# Fitting a helical minibinder to a Roadblock/LAMTOR2 protein

A surface that mixes oily patches with charged side chains poses an awkward chemical problem. A binder gains from covering the oily parts, but it pays for every polar group that it takes out of water and leaves without a partner. The target here, a bacterial Roadblock/LAMTOR2 domain-containing protein, presented such a surface to an 85-residue minibinder. All structures and binding effects described here were computed, and none was measured.

Target sequence: MTALSNEEFAKAVDEIAAQTRGGRPVAYYDKDGDCIEFLATHANFWAERIDDLVTVYYDEQTDEVIGSLLKGVSTFIKKHPNCAICVEAGKVRLAHLFIAGGMLTEQAEKNKEFVVQIYRKLVRKAEETKAEAEIAGVC

Starting binder: NDPDKLTYKERRIVSEAHEFYYQKFYLLREKKAVLEQLLEEARKGENGYDEQQTADYLNEVKAQIDETRAIVFYLDDILALYDPN

Folding the sequences together gives this model.
Amino acid sequence: MTALSNEEFAKAVDEIAAQTRGGRPVAYYDKDGDCIEFLATHANFWAERIDDLVTVYYDEQTDEVIGSLLKGVSTFIKKHPNCAICVEAGKVRLAHLFIAGGMLTEQAEKNKEFVVQIYRKLVRKAEETKAEAEIAGVC
Amino acid sequence: NDPDKLTYKERRIVSEAHEFYYQKFYLLREKKAVLEQLLEEARKGENGYDEQQTADYLNEVKAQIDETRAIVFYLDDILALYDPN
Repeated sequence: MTALSNEEFAKAVDEIAAQTRGGRPVAYYDKDGDCIEFLATHANFWAERIDDLVTVYYDEQTDEVIGSLLKGVSTFIKKHPNCAICVEAGKVRLAHLFIAGGMLTEQAEKNKEFVVQIYRKLVRKAEETKAEAEIAGVC
Repeated sequence: NDPDKLTYKERRIVSEAHEFYYQKFYLLREKKAVLEQLLEEARKGENGYDEQQTADYLNEVKAQIDETRAIVFYLDDILALYDPN
């Protein structure tokens, strides 16, 4: 067993992370920030803030919706208990979260058609990837 | 011209920084997950990595995650100053 320098160890960790990336969930709840990061495709992206809940990510080359940041997730879930966002104790299905966001946008009745279309695209992407996040203590 | 609103050029600069820090944030979280597993294995003698070196690096990564999250949230708030509609 050979002692690794810190630089060599960090490189080894980077290699392991890259090798295991395909087995990691596409969505991750960050408890300290109360946010979910959702990235269905590992690509360069640009971002557009849609509302207080969602910033959407577009593939830089195709402009396809490929993910989003969701902020204030626990607050949103608690505010909308009737939207069926939690599918079991401690687990949120992102498609249901995006459906709730889209429904609330439609009910607000303004020129929000662009936002509703973004939520529909996010629902589709979340369904395609079966995106879920563990949010213990909220559900 | 609203002094609190981003121009198109400013929005592009903010978006490029946002992408950079978002990618960093994502990769740091992957690294954290790897390190947590490696630390558990090292404590059991199962992987050959030094336990203290692994724990120290995990703590460094956690600090970088906190810093990067703050930057990501800050840049996301600046993007709210650009109103495409």

The binder laid two helices across the site. At one end, they and their connecting loop met a target helix bearing F9, V13 and I16. The middle crossed the target's acidic D30 and E37, and the far end reached strands carrying the target's F45, W46, R49 and K71. Each variant was built from and compared with the best design so far, called the current lead.

## 1. K31Y

K31Y was predicted to stabilize the complex. In the binder's first helix, lysine had rested on target V13 and formed a salt bridge with D14. Tyrosine kept both partners, now hydrogen bonding to D14, and also reached target A17. Its ring probably covered more of the helix while still satisfying the acid. This variant became the current lead.

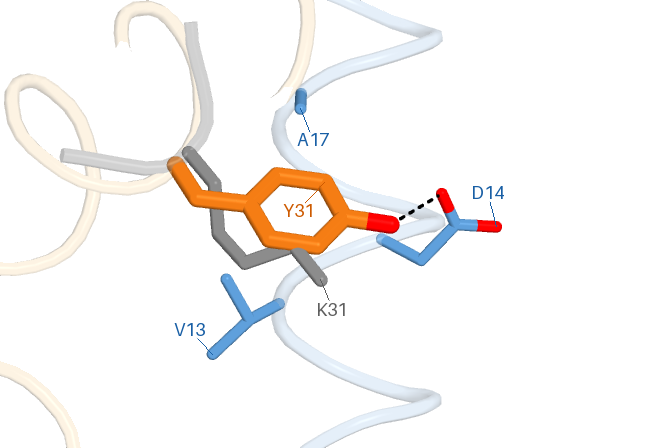
K31Y beside target V13, D14 and A17, with the old side chain in gray, the new one in orange and target residues in blue. The close-ups each come from a single predicted structure, whose polar contacts are dashed; the description keeps to bonds found in a majority of the models.

## 2. L38F

Further along the first helix, L38F was predicted to destabilize the complex and was dropped. Leucine had touched only target I16, whereas phenylalanine also reached F9 and V13. The wider reach did not pay, perhaps because a rigid ring fitted the space less comfortably.

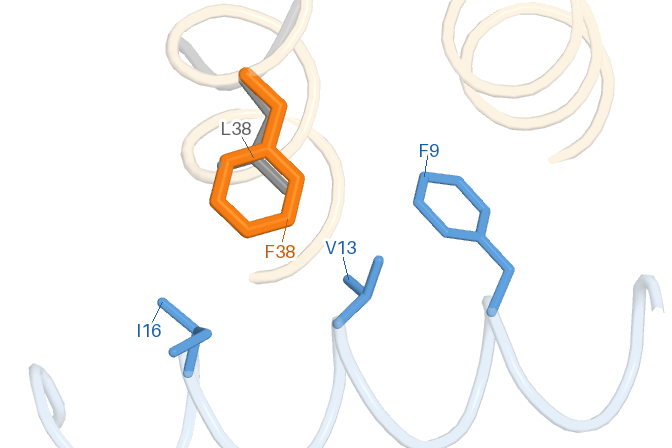
L38F with target F9, V13 and I16.

## 3. R11F

R11F left the predicted stability about the same. Early in the first helix, arginine had lain against target W46 and hydrogen bonded to the backbone of A47. Phenylalanine only grazed those residues, although new contacts from binder Y22 and Y26 may have compensated. The current lead kept arginine.

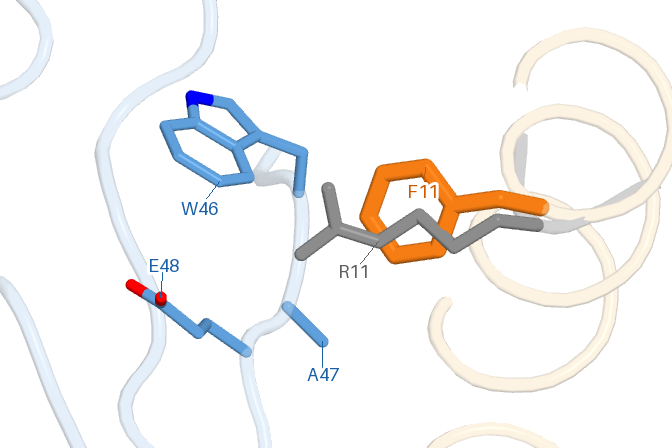
R11F near target W46, A47 and E48.

## 4. E19A

E19A made no appreciable difference to predicted stability and was not kept. Glutamate and alanine both sat against target F45, suggesting that this first-helix contact needed little beyond the base of the side chain.

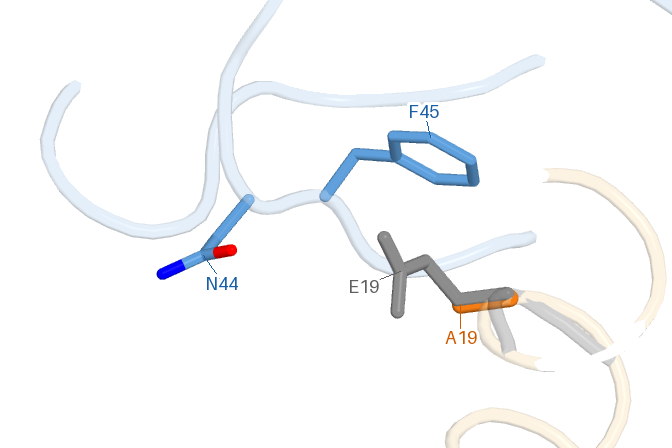
E19A beside target N44 and F45.

## 5. R29L

The first-helix edit R29L was expected to destabilize the complex. Leucine preserved the contact with target Y28 but gave up arginine's salt bridge to E37. In this setting, losing that charge pair was a plausible cost, and the current lead stood.

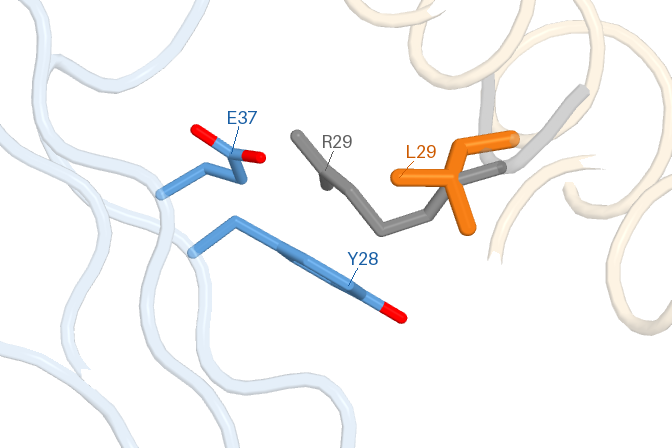
R29L with target Y28 and E37.

## 6. E30Y

Next door, E30Y destabilized the modelled complex and was set aside. Glutamate had touched target R21 and R24, forming a salt bridge with R21, while tyrosine retained only R24. Binder Y22 and Y26 gained hydrogen bonds to the target backbone, but an acid apparently suited these arginines better.

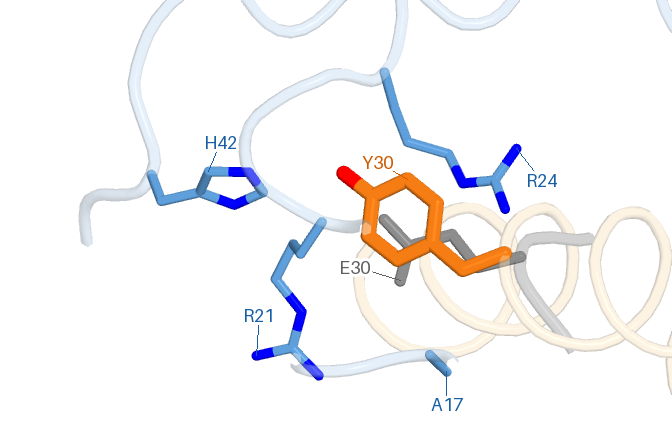
E30Y among target A17, R21, R24 and H42.

## 7. Y49F

Y49F, in the binder's loop, was predicted to be destabilizing, so tyrosine stayed. Without its hydroxyl, the ring still met target L4 and F9 and added A12 and I16. Elsewhere, binder Q53 lost a hydrogen bond to the target's S5 backbone, and binder E30 and V34 lost some packing. The ring may have settled differently at their expense.

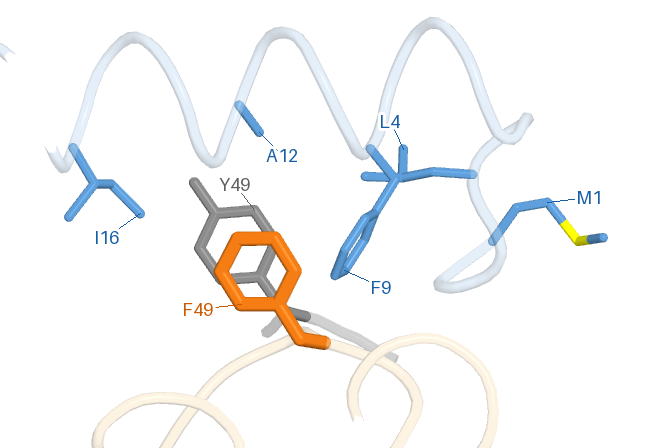
Y49F with target M1, L4, F9, A12 and I16.

## 8. Y22M

With Y22M, predicted stability was essentially unchanged. This first-helix tyrosine had contacted target E37, F45, Y57 and L69 and hydrogen bonded to the F38 backbone. Methionine kept only E37, while binder Y26 picked up target E37 and L39. The tyrosine seemed less important than its many contacts implied, but the edit was not adopted.

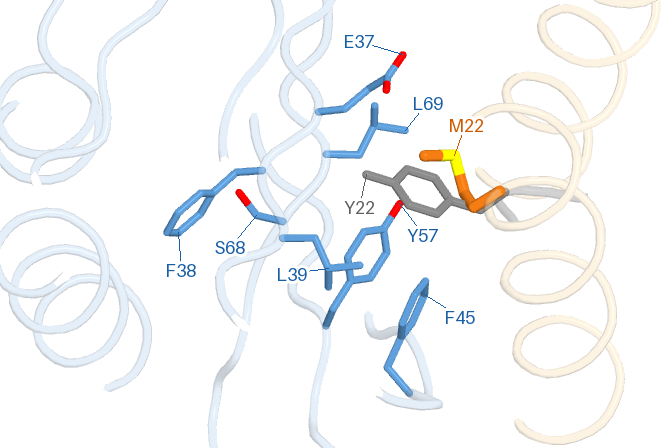
Y22M among target E37, F38, L39, F45, Y57, S68 and L69.

## 9. T54I

In the second helix, T54I was predicted neither to stabilize nor to destabilize the complex. Both branched side chains leaned on target F9, and the more hydrophobic one brought no evident benefit. Threonine remained.

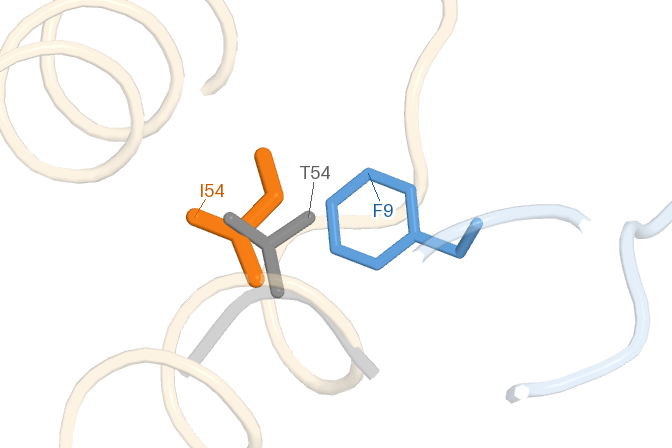
T54I next to target F9.

## 10. L38A

L38A had a destabilizing effect in the prediction and was discarded. Alanine lost leucine's contact with target I16, and binder Y31 lost its packing against target V13. Taken with L38F, this suggested that leucine was near the preferred size for the position.

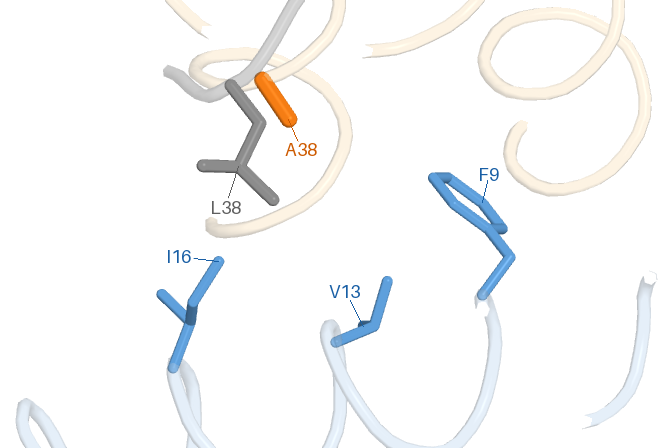
L38A facing target F9, V13 and I16.

## 11. Q53L

Q53L was predicted to destabilize the complex severely. From the second helix, glutamine had hydrogen bonded to target N6 and to the backbone of L4 and S5, while also touching F9. Leucine kept the F9 contact alone. Its side chain cannot hydrogen bond, so the missing polar network was the likely cause, and glutamine was retained.

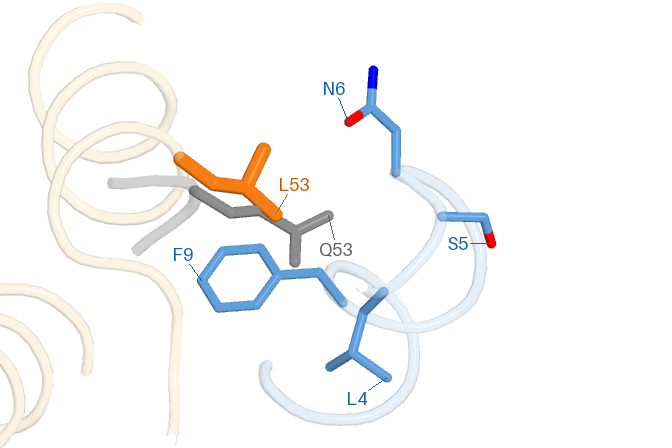
Q53L with target L4, S5, N6 and F9.

## 12. R29W

R29W destabilized the computed complex and went no further. Tryptophan lay against target Y28, as arginine had, but could not replace the salt bridge to E37. As with R29L, contact with Y28 alone appeared insufficient.

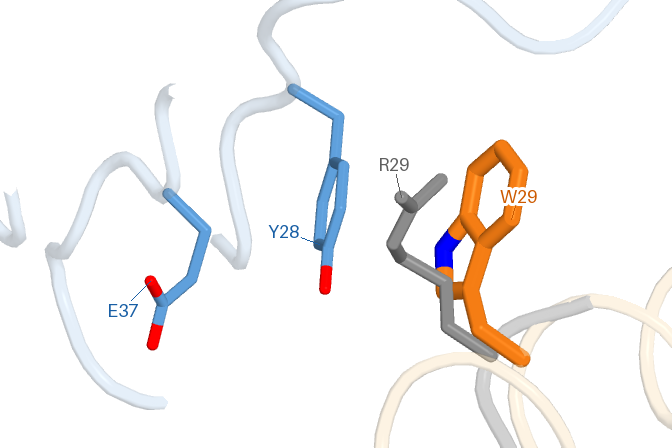
R29W beside target Y28 and E37.

## 13. L35F

For L35F, the prediction was a large destabilization. Both side chains reached target F9 and V13 from the first helix, but the surrounding contacts shifted. Although some new ones formed, binder Y31 lost packing against target D14, binder Y57 left target A10, and binder Q53 lost its bond to target S5. The bulkier ring may have crowded its neighbours, and leucine stayed.

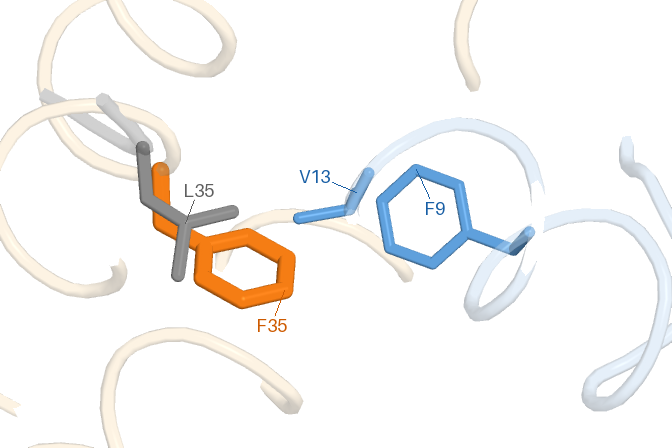
L35F against target F9 and V13.

## 14. V34L

V34L was expected to destabilize the complex and was rejected. Valine had nestled against target V13, I16 and A17. Leucine lost V13, and binder E30 lost packing against target R21. A compact side chain probably let the binder's first helix sit better on the target helix.

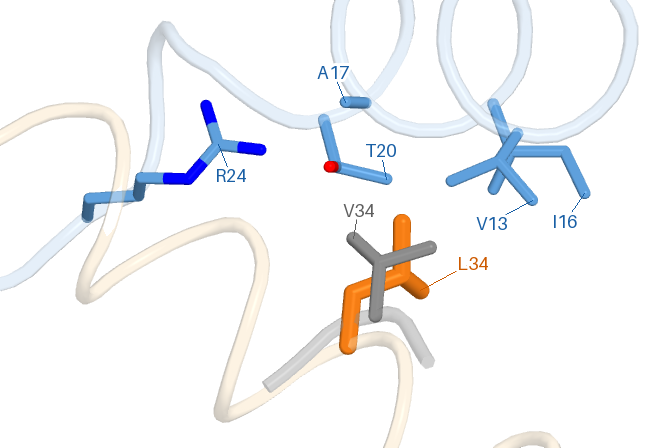
V34L with target V13, I16, A17, T20 and R24.

## 15. E30A/L35K/L38P/D77R

Together, E30A/L35K/L38P/D77R were predicted to destabilize the complex greatly, and none was kept. The binder could not be placed reliably, so its new contacts were unknown.

The old contacts suggested several hazards. E30A removed the acid paired with target R21, and L35K put a charge where leucine had covered target F9 and V13. L38P replaced the partner of target I16 with a helix breaker, while D77R reversed a charge paired with target R49 and K71. The blame could not be assigned to any one edit.

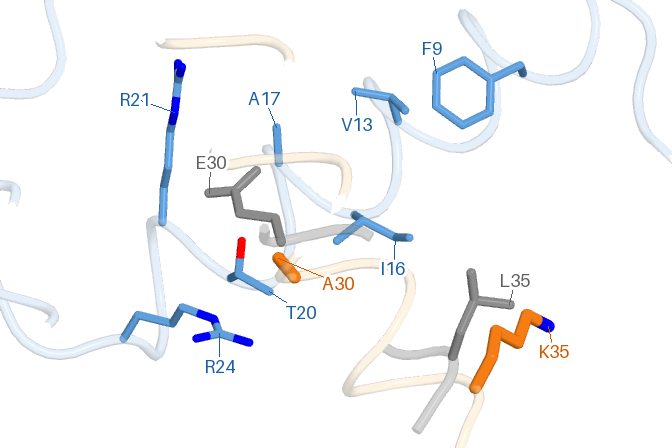
E30A and L35K with target F9, V13, I16, A17, T20, R21 and R24.

## 16. E16K/E19A/Y22A/R29L

Together, E16K/E19A/Y22A/R29L were predicted to stabilize the complex, and these first-helix edits all entered the current lead. Binder position 16 had no lasting target contact before or after, and position 19 stayed on target F45. Binder A22 kept target F45 and Y57 but shed tyrosine's other contacts. Binder L29 lost the salt bridge yet packed against target Y28, D30 and E37. Meanwhile, binder Y26 gained contacts with target V26 and Y28, including a hydrogen bond to the V26 backbone.

Smaller side chains may have let the helix settle differently. Since E19A alone had been neutral and R29L alone unfavorable, the gain could be credited only to the set.

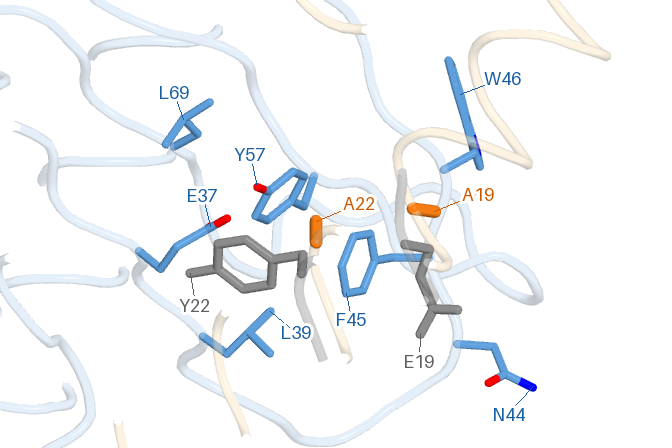
Y22A and E19A with target E37, L39, N44, F45, W46, Y57 and L69.

## 17. Q23R/F25Y/Y26M/Q64M

Q23R/F25Y/Y26M/Q64M left predicted stability roughly level and was not carried forward. Binder R23 and Y25 preserved the earlier packing and added hydrogen bonds to target N44 and D30, respectively. Binder M26 lost the bond to the target's V26 backbone and traded Y28, F38 and H42 for F45 and Y57. Position 64, in the second helix, made no persistent contact in either form. Gains and losses may have cancelled.

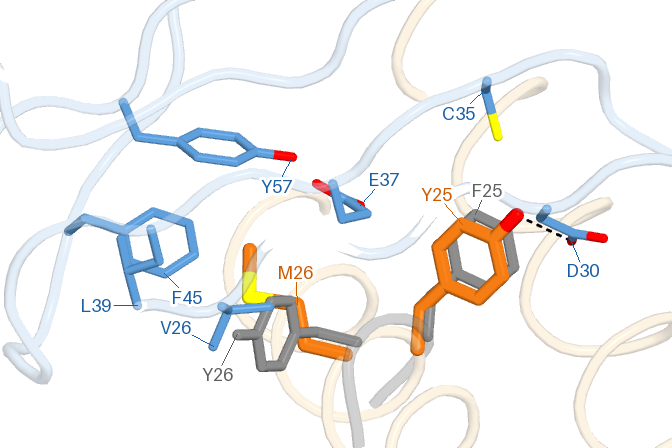
Y26M and F25Y with target V26, D30, C35, E37, L39, F45 and Y57.

## 18. R11F

R11F, applied to the current lead, was predicted to stabilize the complex and was kept. In this background arginine had no lasting hold on the target, whereas phenylalanine packed against target W46 and E48. In variant 3, the same edit had replaced an engaged arginine with a loosely placed ring, which probably explained the different outcomes.

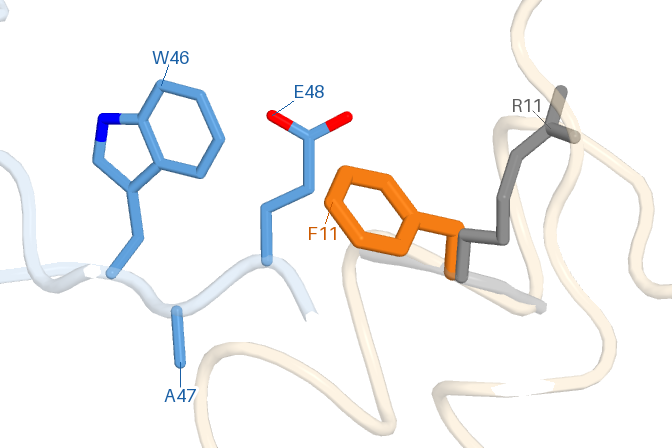
R11F alongside target W46, A47 and E48.

## 19. L79S

Near the end of the second helix, L79S was predicted to destabilize the complex, so leucine remained. It had covered target A47, while serine merely brushed R49. Binder F11 also lost target W46 and E48, and binder S15 lost its hydrogen bond to the A47 backbone. Leucine may have braced this whole end of the interface.

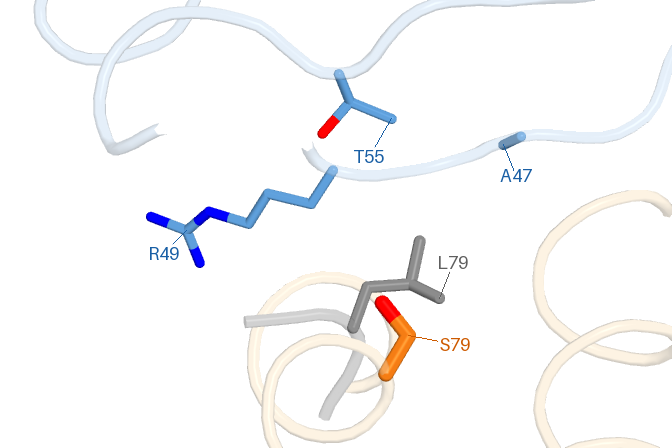
L79S near target A47, R49 and T55.

## What this target wants from a binder

The best design was variant 18, carrying R11F/E16K/E19A/Y22A/R29L/K31Y. Its complex was predicted to be far more stable than the starting one, and its interface was modelled with confidence.

Final binder: NDPDKLTYKEFRIVSKAHAFYAQKFYLLLEYKAVLEQLLEEARKGENGYDEQQTADYLNEVKAQIDETRAIVFYLDDILALYDPN

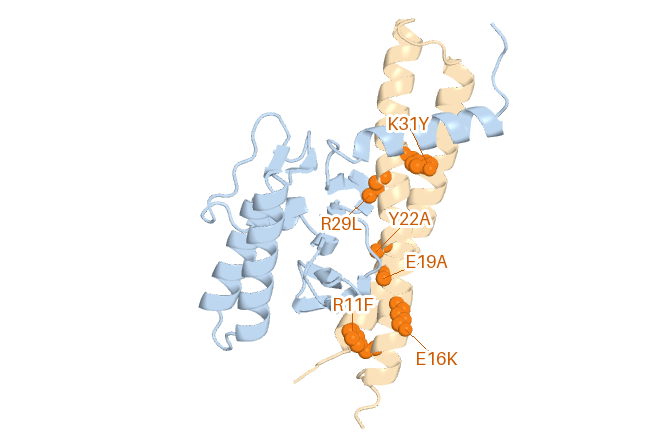
The final complex, with the target in pale blue, the binder in pale orange and side chains that differ from the start as orange spheres.

Against the target helix bearing F9, V13 and I16, the predictions favored closely sized aliphatic side chains: valine at binder position 34 and leucine at 35 and 38. Around them, they favored residues combining packing with a polar group, namely binder Y31, Y49 and especially the hydrogen-bonding Q53.

Across the middle, they favored an acid at binder position 30, facing target R21 and R24. Alanines at 19 and 22 and leucine at 29 worked as a set with K16, alongside the binder's F25 and Y26. At the far end, hydrophobic binder residues at 11 and 79 were preferred over target W46 and A47. Binder D76 and D77 paired with target R49 and K71, although neither acid was tested alone.

The predictions argued against extra bulk at binder positions 34, 35 and 38, against shrinking 38 or 79, and against removing the polar groups at 30, 49 and 53. A longer list of contacts was no guarantee of a better design, and edits at 11 and 29 had to be judged together with the sequence around them.